Scientist: The target is the Campylobacter 2-oxoglutarate-acceptor oxidoreductase subunit OorD: MSENESQRAIWTDESRCKACNICVSVCPSGAIAMRQDEGAVQGMMIDVVDEGACIGCRECELHCPDFAIFVAPKGFKFARLSSQAREMAEKIKNNNFMKPKDA

The starting minibinder is: SILDYYKEKVRKFVEIAKHHPKARRFAERYQKNFNIYVDEYGKKIENGEMSAEEIEDFMEKIHRKFEIFVLRLKRILQ

The two are predicted to dock like this:
């Protein structure tokens, strides 16, 4: 079902997302960011911008009050947290939670 | 059941928040989403659609999500 999309480290249910930025604020690796989305009620939507950077910590899923983001179960081969991923996460948080244009 | 235990704990925190408009809105929104989530998985467990490992992972997730809910609610109540 929605929590078990078998081929992905992390995925979202855009119908539930309220664009509160909490998940992006707690992500250590820059796997997720907000994007502008004219079709969304809030004008913004959660986006998986670098699935390969996800380390499987589940903080985004655990913190989401709308239950709109999910992380693969045990057994999935997640990335290790690199210094480049850590830097990207900080850049995203400092760019209004959006992926920087030249990244 | 353990799921009913967590639903009741969430309900008690909604009661605690009832006289604080911002905290009440947060807690009630969370309760609605939490109950839907728990009911969906409760049905899967009842129907034999989850392995023992999947159930253990789900229960750990519920516990951790509840702890985070309490932390965030307390922050609003301050």
């Amino acid at each position: 079902m929605s929590e078990n999309e078998s081929q992905r480290a992390i995925w979202t249910d855009e119908s539930r997302c309220k664009a509160c930025n909490i998940c992006v604020s707690v992500c250590p690796s820059g796997a997720i960011a907000m994007r502008q989305d004219e079709g969304a009620v809030q004008g913004m939507m959660i986006d998986v911008v670098d699935e390969g950077a996800c380390i499987g910590c589940r903080e985004c899923e655990l913190h989401c009050p709308d239950f709109a983001i999910f992380v693969a179960p045990k057994g999935f081969k997640f990335a290790r947290l690199s210094s480049q991923a850590r830097e990207m996460a900080e850049k995203i948080k400092n760019n209004n939670f959006m992926k920087p244009k030249d990244a | 059941s353990i799921l009913d235990y967590y639903k009741e704990k969430v309900r008690k925190f909604v009661e605690i928040a009832k006289h604080h408009p911002k905290a009440r809105r947060f807690a009630e929104r969370y309760q609605k989403n939490f109950n839907i989530y728990v009911d969906e998985y409760g049905k899967k467990i009842e129907n034999g659609e989850m392995s023992a490992e999947e159930i253990e992972d789900f229960m750990e997730k519920i516990h951790r999500k509840f702890e985070i809910f309490v932390l965030r609610l307390k922050r609003i109540l301050q």

Every structure and binding effect here is computed, not measured.

What is the net effect on binding when the binder takes valine in place of Tyr30 and arginine in place of Glu40?

Colleague: Essentially none is predicted, so the parent sequence, our best so far, stays. Both swaps sit in helix 2. Tyr30 rests against the target's Pro65 and Phe67, while the smaller valine reaches only Pro65. Arg40 replaces a salt bridge to target Arg16 with a like charge. The binder's Asn33 gains a hydrogen bond to that arginine, which may partly compensate.

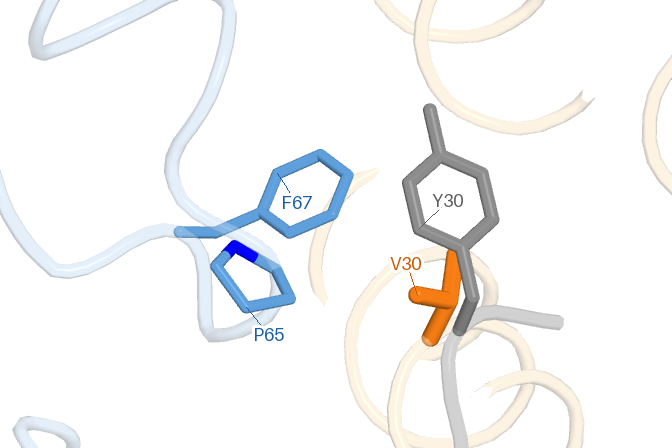
Valine (orange) in place of the binder's Tyr30 (gray), with target Pro65 and Phe67 (blue). Only one of the repeated predictions is pictured each time, with dashes for its possible hydrogen bonds; only those that persist from model to model count as bonds in the text.

Scientist: Is binding diminished with glycine in place of Tyr30 and tyrosine in place of Ile68?

Colleague: Yes, the prediction is greatly diminished binding. No reliable bound structure emerges, so the new contacts are unknown. Glycine removes the ring and may loosen helix 2, while tyrosine may be too bulky where Ile68, in helix 3, meets the target's Leu62 and His63.

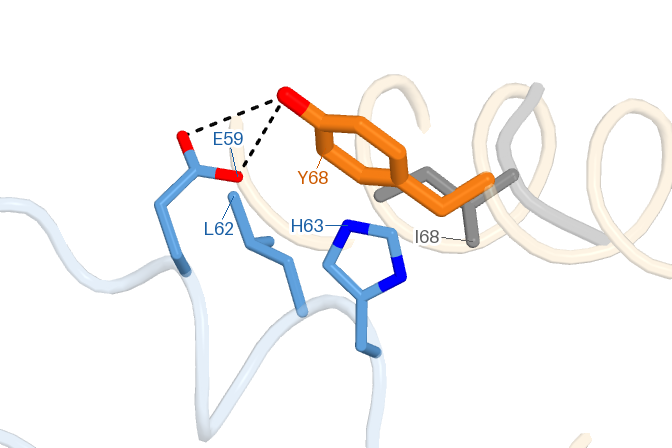
Tyrosine in place of Ile68, with target Glu59, Leu62 and His63.

Scientist: Is arginine in place of Tyr37, with tyrosine in place of Glu40, an improvement or a regression?

Colleague: A predicted regression. In helix 2, Arg37 keeps the contact with target Phe67 and adds salt bridges to target Glu3 and Glu61, but lies near the target's positive Arg16. Tyr40 gives up the bridge to that arginine and touches target Met1. Repulsion and the lost ring at 37 may outweigh the gains.

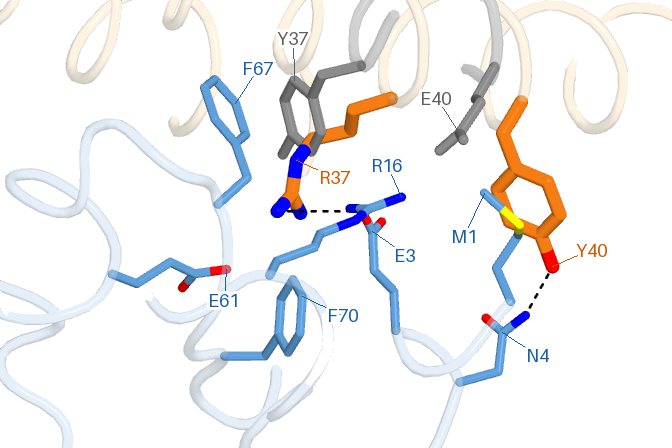
Arginine in place of Tyr37 and tyrosine in place of Glu40, with target Met1, Glu3, Arg16, Glu61 and Phe67.

Scientist: Would you estimate that tryptophan in place of Tyr30, with lysine in place of Arg64, strengthens, weakens or preserves binding?

Colleague: Strengthens, by this estimate, and both swaps enter the parent sequence. Trp30 covers the target's Pro65 and Phe67 as tyrosine does, and Lys64 in helix 3 keeps the contact with target Leu62. The broader ring may fit that nonpolar patch better, though this step doesn't separate the swaps.

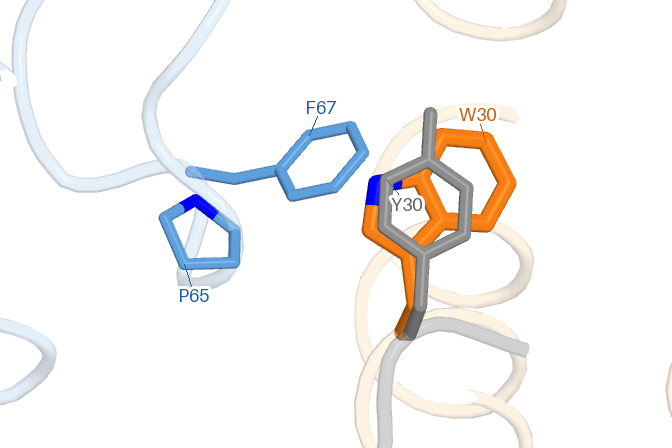
Tryptophan in place of Tyr30, with target Pro65 and Phe67.

Scientist: What happens if we go with valine in place of Ile36 and glutamate in place of Lys61?

Colleague: Predicted binding gets much weaker. Either residue at 36, in helix 2, only grazes target Arg16. The binder's Lys61, in helix 3, forms a salt bridge with the target's Glu61, and glutamate turns that attraction into repulsion, the likelier cause.

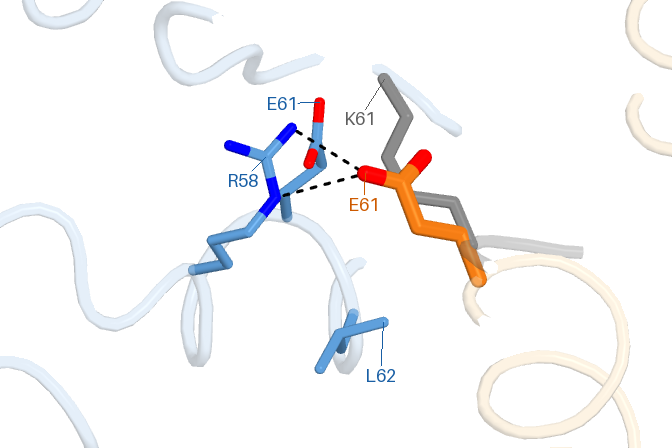
Glutamate in place of Lys61, with target Arg58, Glu61 and Leu62.

Scientist: Does asparagine in place of His20, with arginine in place of Lys61, leave affinity intact?

Colleague: No, computed affinity drops. Position 20 lies in a binder loop, with no lasting target contact either way. Arg61 keeps the bridge to target Glu61 and adds a hydrogen bond to the backbone of target Val71, while the binder's Arg72 loses touch with target Ile22. The contacts don't clearly explain the drop.

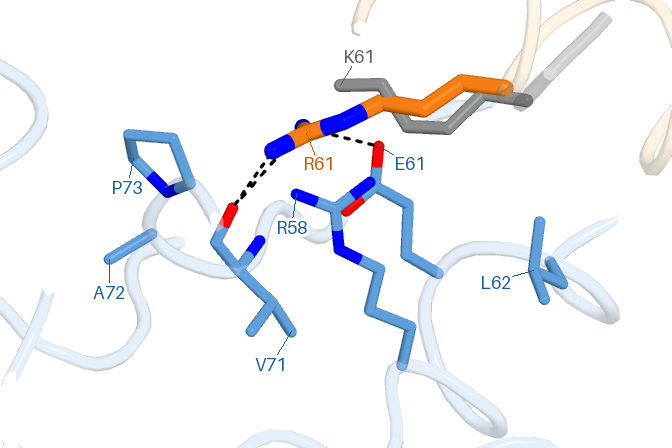
Arginine in place of Lys61, with target Arg58, Glu61 and Val71.

Scientist: What is the net effect of valine in place of Arg29 and arginine in place of Lys65?

Colleague: A net loss in modelled binding. Arg29 in helix 2 forms a salt bridge with target Asp66, which valine hardly reaches. In helix 3, Arg65 retains lysine's hydrogen bond to the backbone of target Glu61 and its packing against target Leu62 and Phe67, and adds a bridge to that glutamate. The lost pairing at 29 may cost more than this returns.

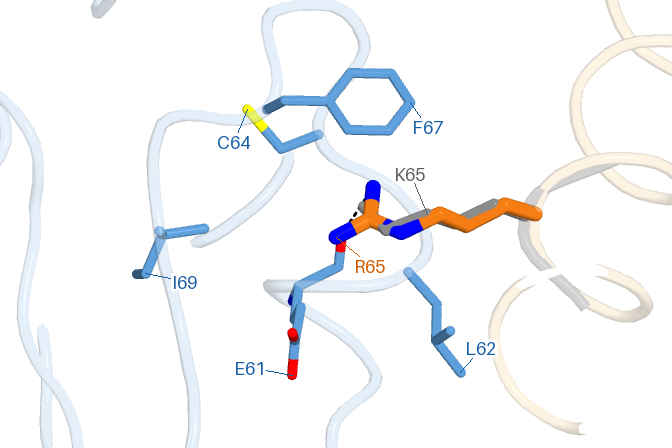
Arginine in place of Lys65, with target Glu61, Leu62 and Phe67.

Scientist: Is binding diminished with methionine in place of Ile36 and threonine in place of Lys65?

Colleague: Yes, it is predicted to fall sharply. Met36 loses even the faint touch on target Arg16. Thr65 hydrogen-bonds to the target backbone at Leu62 instead of Glu61, and no longer lies against target Leu62 and Phe67. Threonine is probably too short to replace lysine's long hydrocarbon stem.

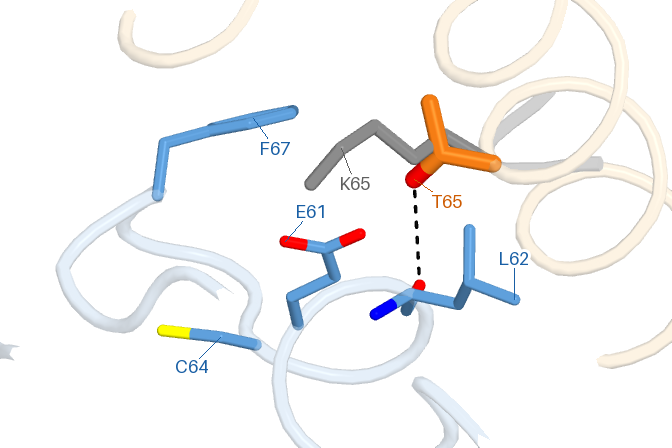
Threonine in place of Lys65, with target Glu61, Leu62 and Phe67.

Scientist: Is leucine in place of Phe34, with arginine in place of Lys61, an improvement or a regression over the parent sequence?

Colleague: A regression, as computed. Leu34 in helix 2 still touches target Phe67, but gives up the pairing of two aromatic rings, which may matter. Arg61 keeps its salt bridge and adds hydrogen bonds to the target backbone at Val71 and Ala72, so extra bonds alone don't guarantee a better design.

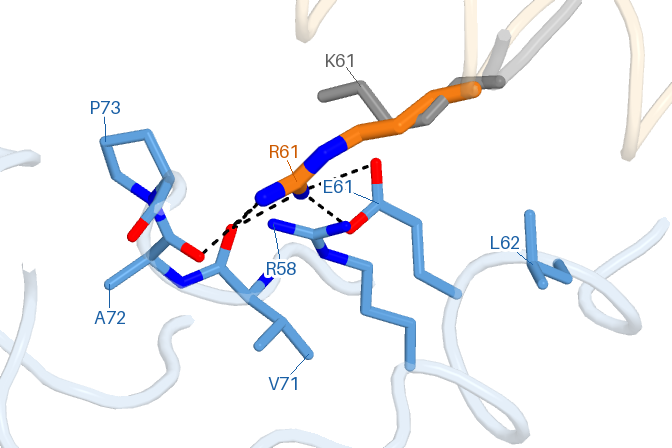
Arginine in place of Lys61, with target Glu61, Val71 and Ala72.

Scientist: What is your best estimate for valine in place of Trp30 and tyrosine in place of Lys65?

Colleague: They weaken binding greatly, by this estimate. The complex is too uncertain to read contacts from. Both original residues lean on target Phe67, so shrinking one and putting a rigid ring at the other may disrupt that patch from two sides.

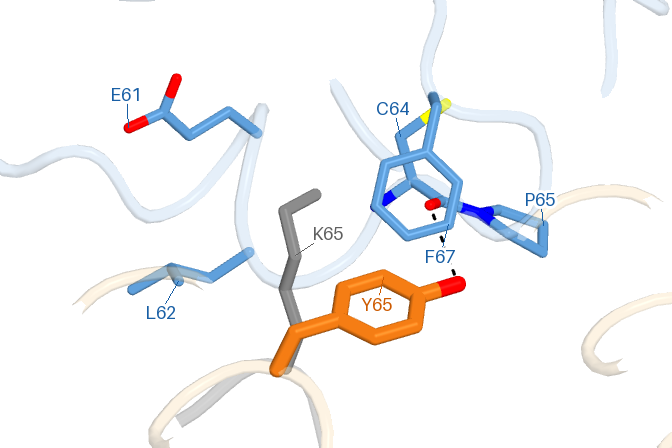
Tyrosine in place of Lys65, with target Glu61, Leu62 and Phe67.

Scientist: What happens with glutamine in place of Asn33 and valine in place of Phe34?

Colleague: Binding is expected to get far weaker. Asn33 in helix 2 hydrogen-bonds to the target's Asp66 and Pro65 backbone; glutamine, one carbon longer, stays in contact but makes neither bond. Val34 still meets target Phe67, though it offers less surface and suits a helix less well. Both swaps may contribute.

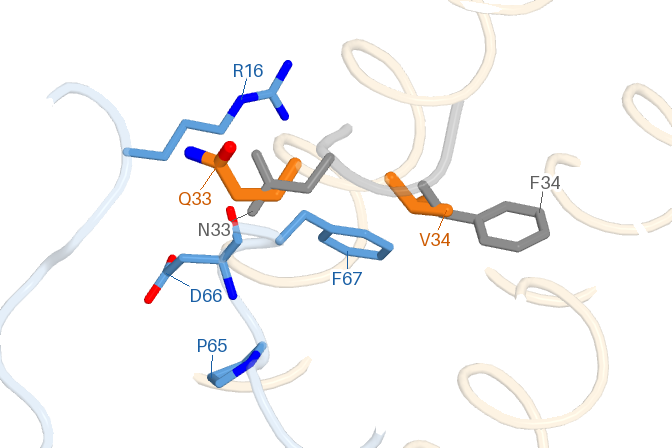
Glutamine in place of Asn33 and valine in place of Phe34, with target Pro65, Asp66 and Phe67.

Scientist: Does leucine in place of Phe13, with phenylalanine in place of Trp30, leave affinity intact?

Colleague: No, predicted affinity drops. Phe30 keeps target Phe67 but loses Pro65, and the binder's Asp57 and Glu60 lose their bridges to target Arg58 and Lys74, respectively. Neither residue at 13, in helix 1, steadily contacts the target, so any effect there is probably indirect.

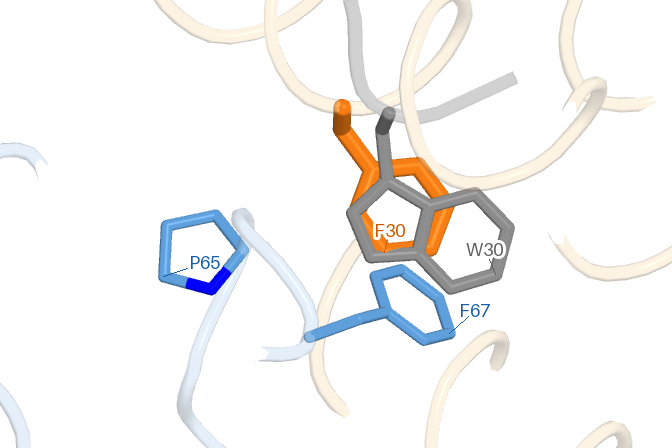
Phenylalanine in place of Trp30, with target Pro65 and Phe67.

Scientist: What is the net effect of methionine in place of Arg29 and arginine in place of Lys64?

Colleague: A predicted net loss. Uncharged methionine only brushes target Asp66, so that salt bridge disappears. Arg64 stays against target Leu62 and gains a bridge to target Glu59, apparently too little to compensate. It also undoes a swap from an earlier gain, so it could share the blame.

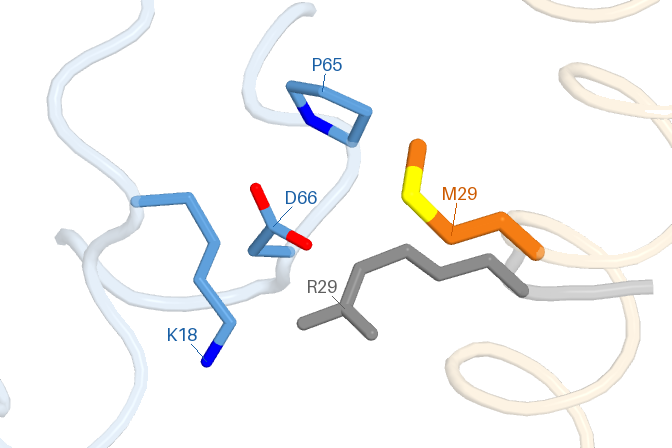
Methionine in place of Arg29, with target Lys18, Pro65 and Asp66.

Scientist: Is binding diminished with isoleucine in place of Arg29 and tyrosine in place of Phe34?

Colleague: Yes, severely, in the prediction. Isoleucine also forfeits the bridge to target Asp66. Tyr34 keeps the contact with target Phe67; its added hydroxyl may be poorly accommodated, but the contacts don't show why this loss is so large.

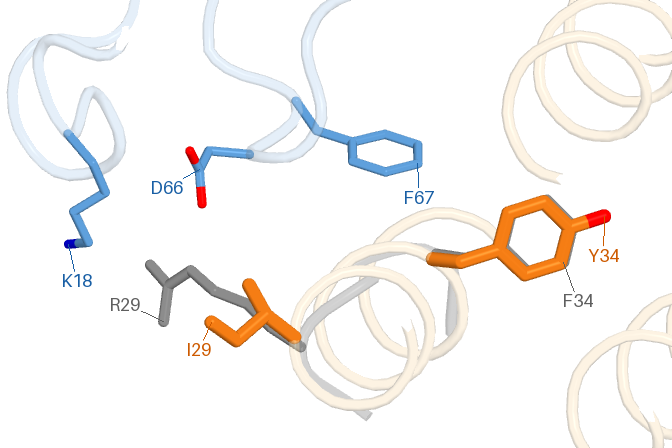
Isoleucine in place of Arg29 and tyrosine in place of Phe34, with target Lys18, Asp66 and Phe67.

Scientist: Is alanine in place of Asp57, with tyrosine in place of Lys61, an improvement or a regression?

Colleague: A large computed regression. These helix 3 swaps remove salt bridges to the target's Arg58 and Glu61, and binder Glu60 also parts from target Lys74. Tyr61 settles against target Glu61, Leu62 and Phe67, but that packing seems a poor substitute for the charge pairs.

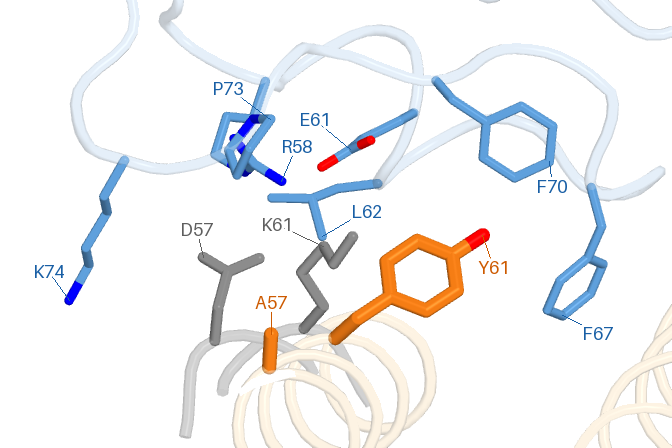
Alanine in place of Asp57 and tyrosine in place of Lys61, with target Arg58, Glu61, Leu62 and Phe67.

Scientist: Would lysine in place of Glu40, with glutamate in place of Lys61, strengthen, weaken or preserve binding?

Colleague: Weaken it greatly, by this estimate. Lys40 loses the bridge to target Arg16. The new glutamate pairs with target Arg58, while binder Asp57 shifts from there to target Lys74. Yet the glutamate again sits near the target's Glu61, suggesting that repulsion there is costly.

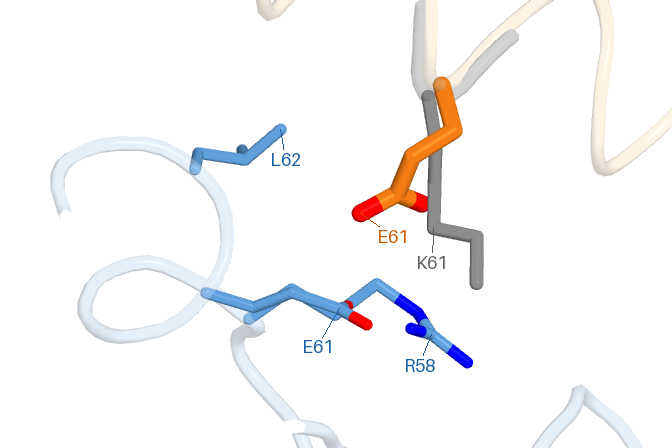
Glutamate in place of Lys61, with target Arg58, Glu61 and Leu62.

Scientist: What happens if we go with glutamate in place of Ala52 and arginine in place of Lys61?

Colleague: Modelled binding gets weaker. Position 52 in helix 3 has no stable target contact before or after. Arg61 again keeps its bridge and reaches the backbone of target Val71 and Ala72. Having now lost alongside three different swaps, arginine probably suits this site less than lysine, for reasons the contacts don't reveal.

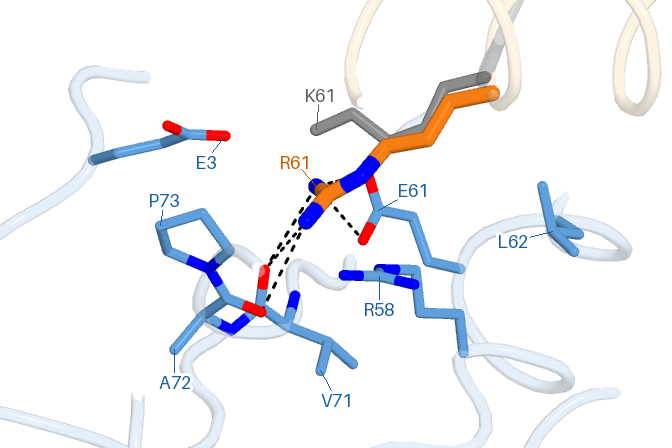
Arginine in place of Lys61, with target Arg58, Glu61, Val71 and Ala72.

Scientist: Does glutamate in place of Ile36, with lysine in place of Leu71, leave affinity intact?

Colleague: Predicted affinity actually increases, and both swaps join the parent sequence. Where isoleucine only skims target Arg16, Glu36 forms a salt bridge with it. Neither residue at 71, in helix 3, holds a target contact, so the bridge is the likelier cause, though this step doesn't isolate it.

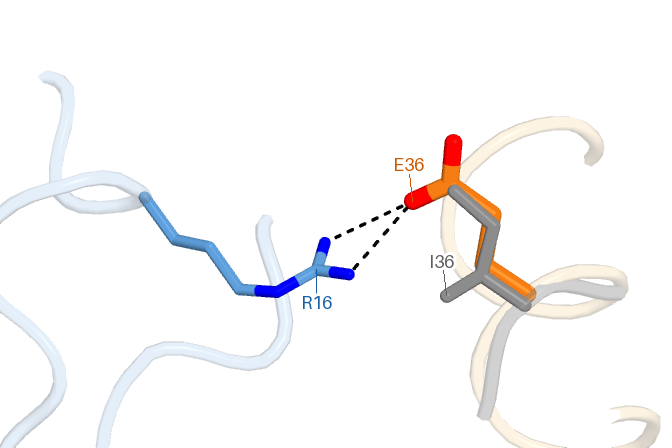
Glutamate in place of Ile36, with target Arg16.

Scientist: Which design is best overall?

Colleague: The one carrying Trp30, Glu36, Lys64 and Lys71. It is predicted to bind far better than the start, with a confidently modelled interface: SILDYYKEKVRKFVEIAKHHPKARRFAERWQKNFNEYVDEYGKKIENGEMSAEEIEDFMEKIHKKFEIFVKRLKRILQ

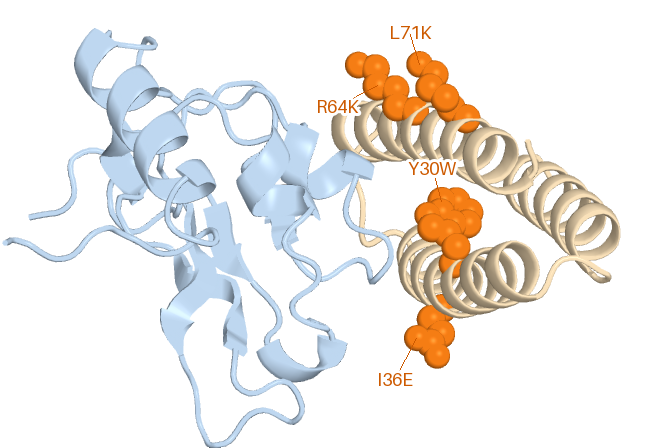
The whole final complex, with the target pale blue, the binder pale orange and side chains that differ from the start as orange spheres.

Scientist: What does this target want from a binder?

Colleague: The predictions favor aromatic rings from helix 2 around target Phe67: Trp30, which also covers target Pro65, plus Phe34 and Tyr37. Beside them, the short Asn33 supplies hydrogen bonds. From helix 3, Lys64, Lys65 and Ile68 lay hydrocarbon against target Leu62, with Lys65 also bonding to the target backbone, and Arg72 rests on target Ile22.

Around that core, they favor complementary charges: binder Arg29, Glu36, Asp57, Glu60 and Lys61 facing target Asp66, Arg16, Arg58, Lys74 and Glu61, respectively.

The swaps come in pairs, so single-position lessons remain inferences. Still, the predictions argue against nonpolar residues at binder position 29, against shrinking Trp30, and against the replacements tried for Asn33, Phe34, Lys61 and Lys65, especially an acid at 61.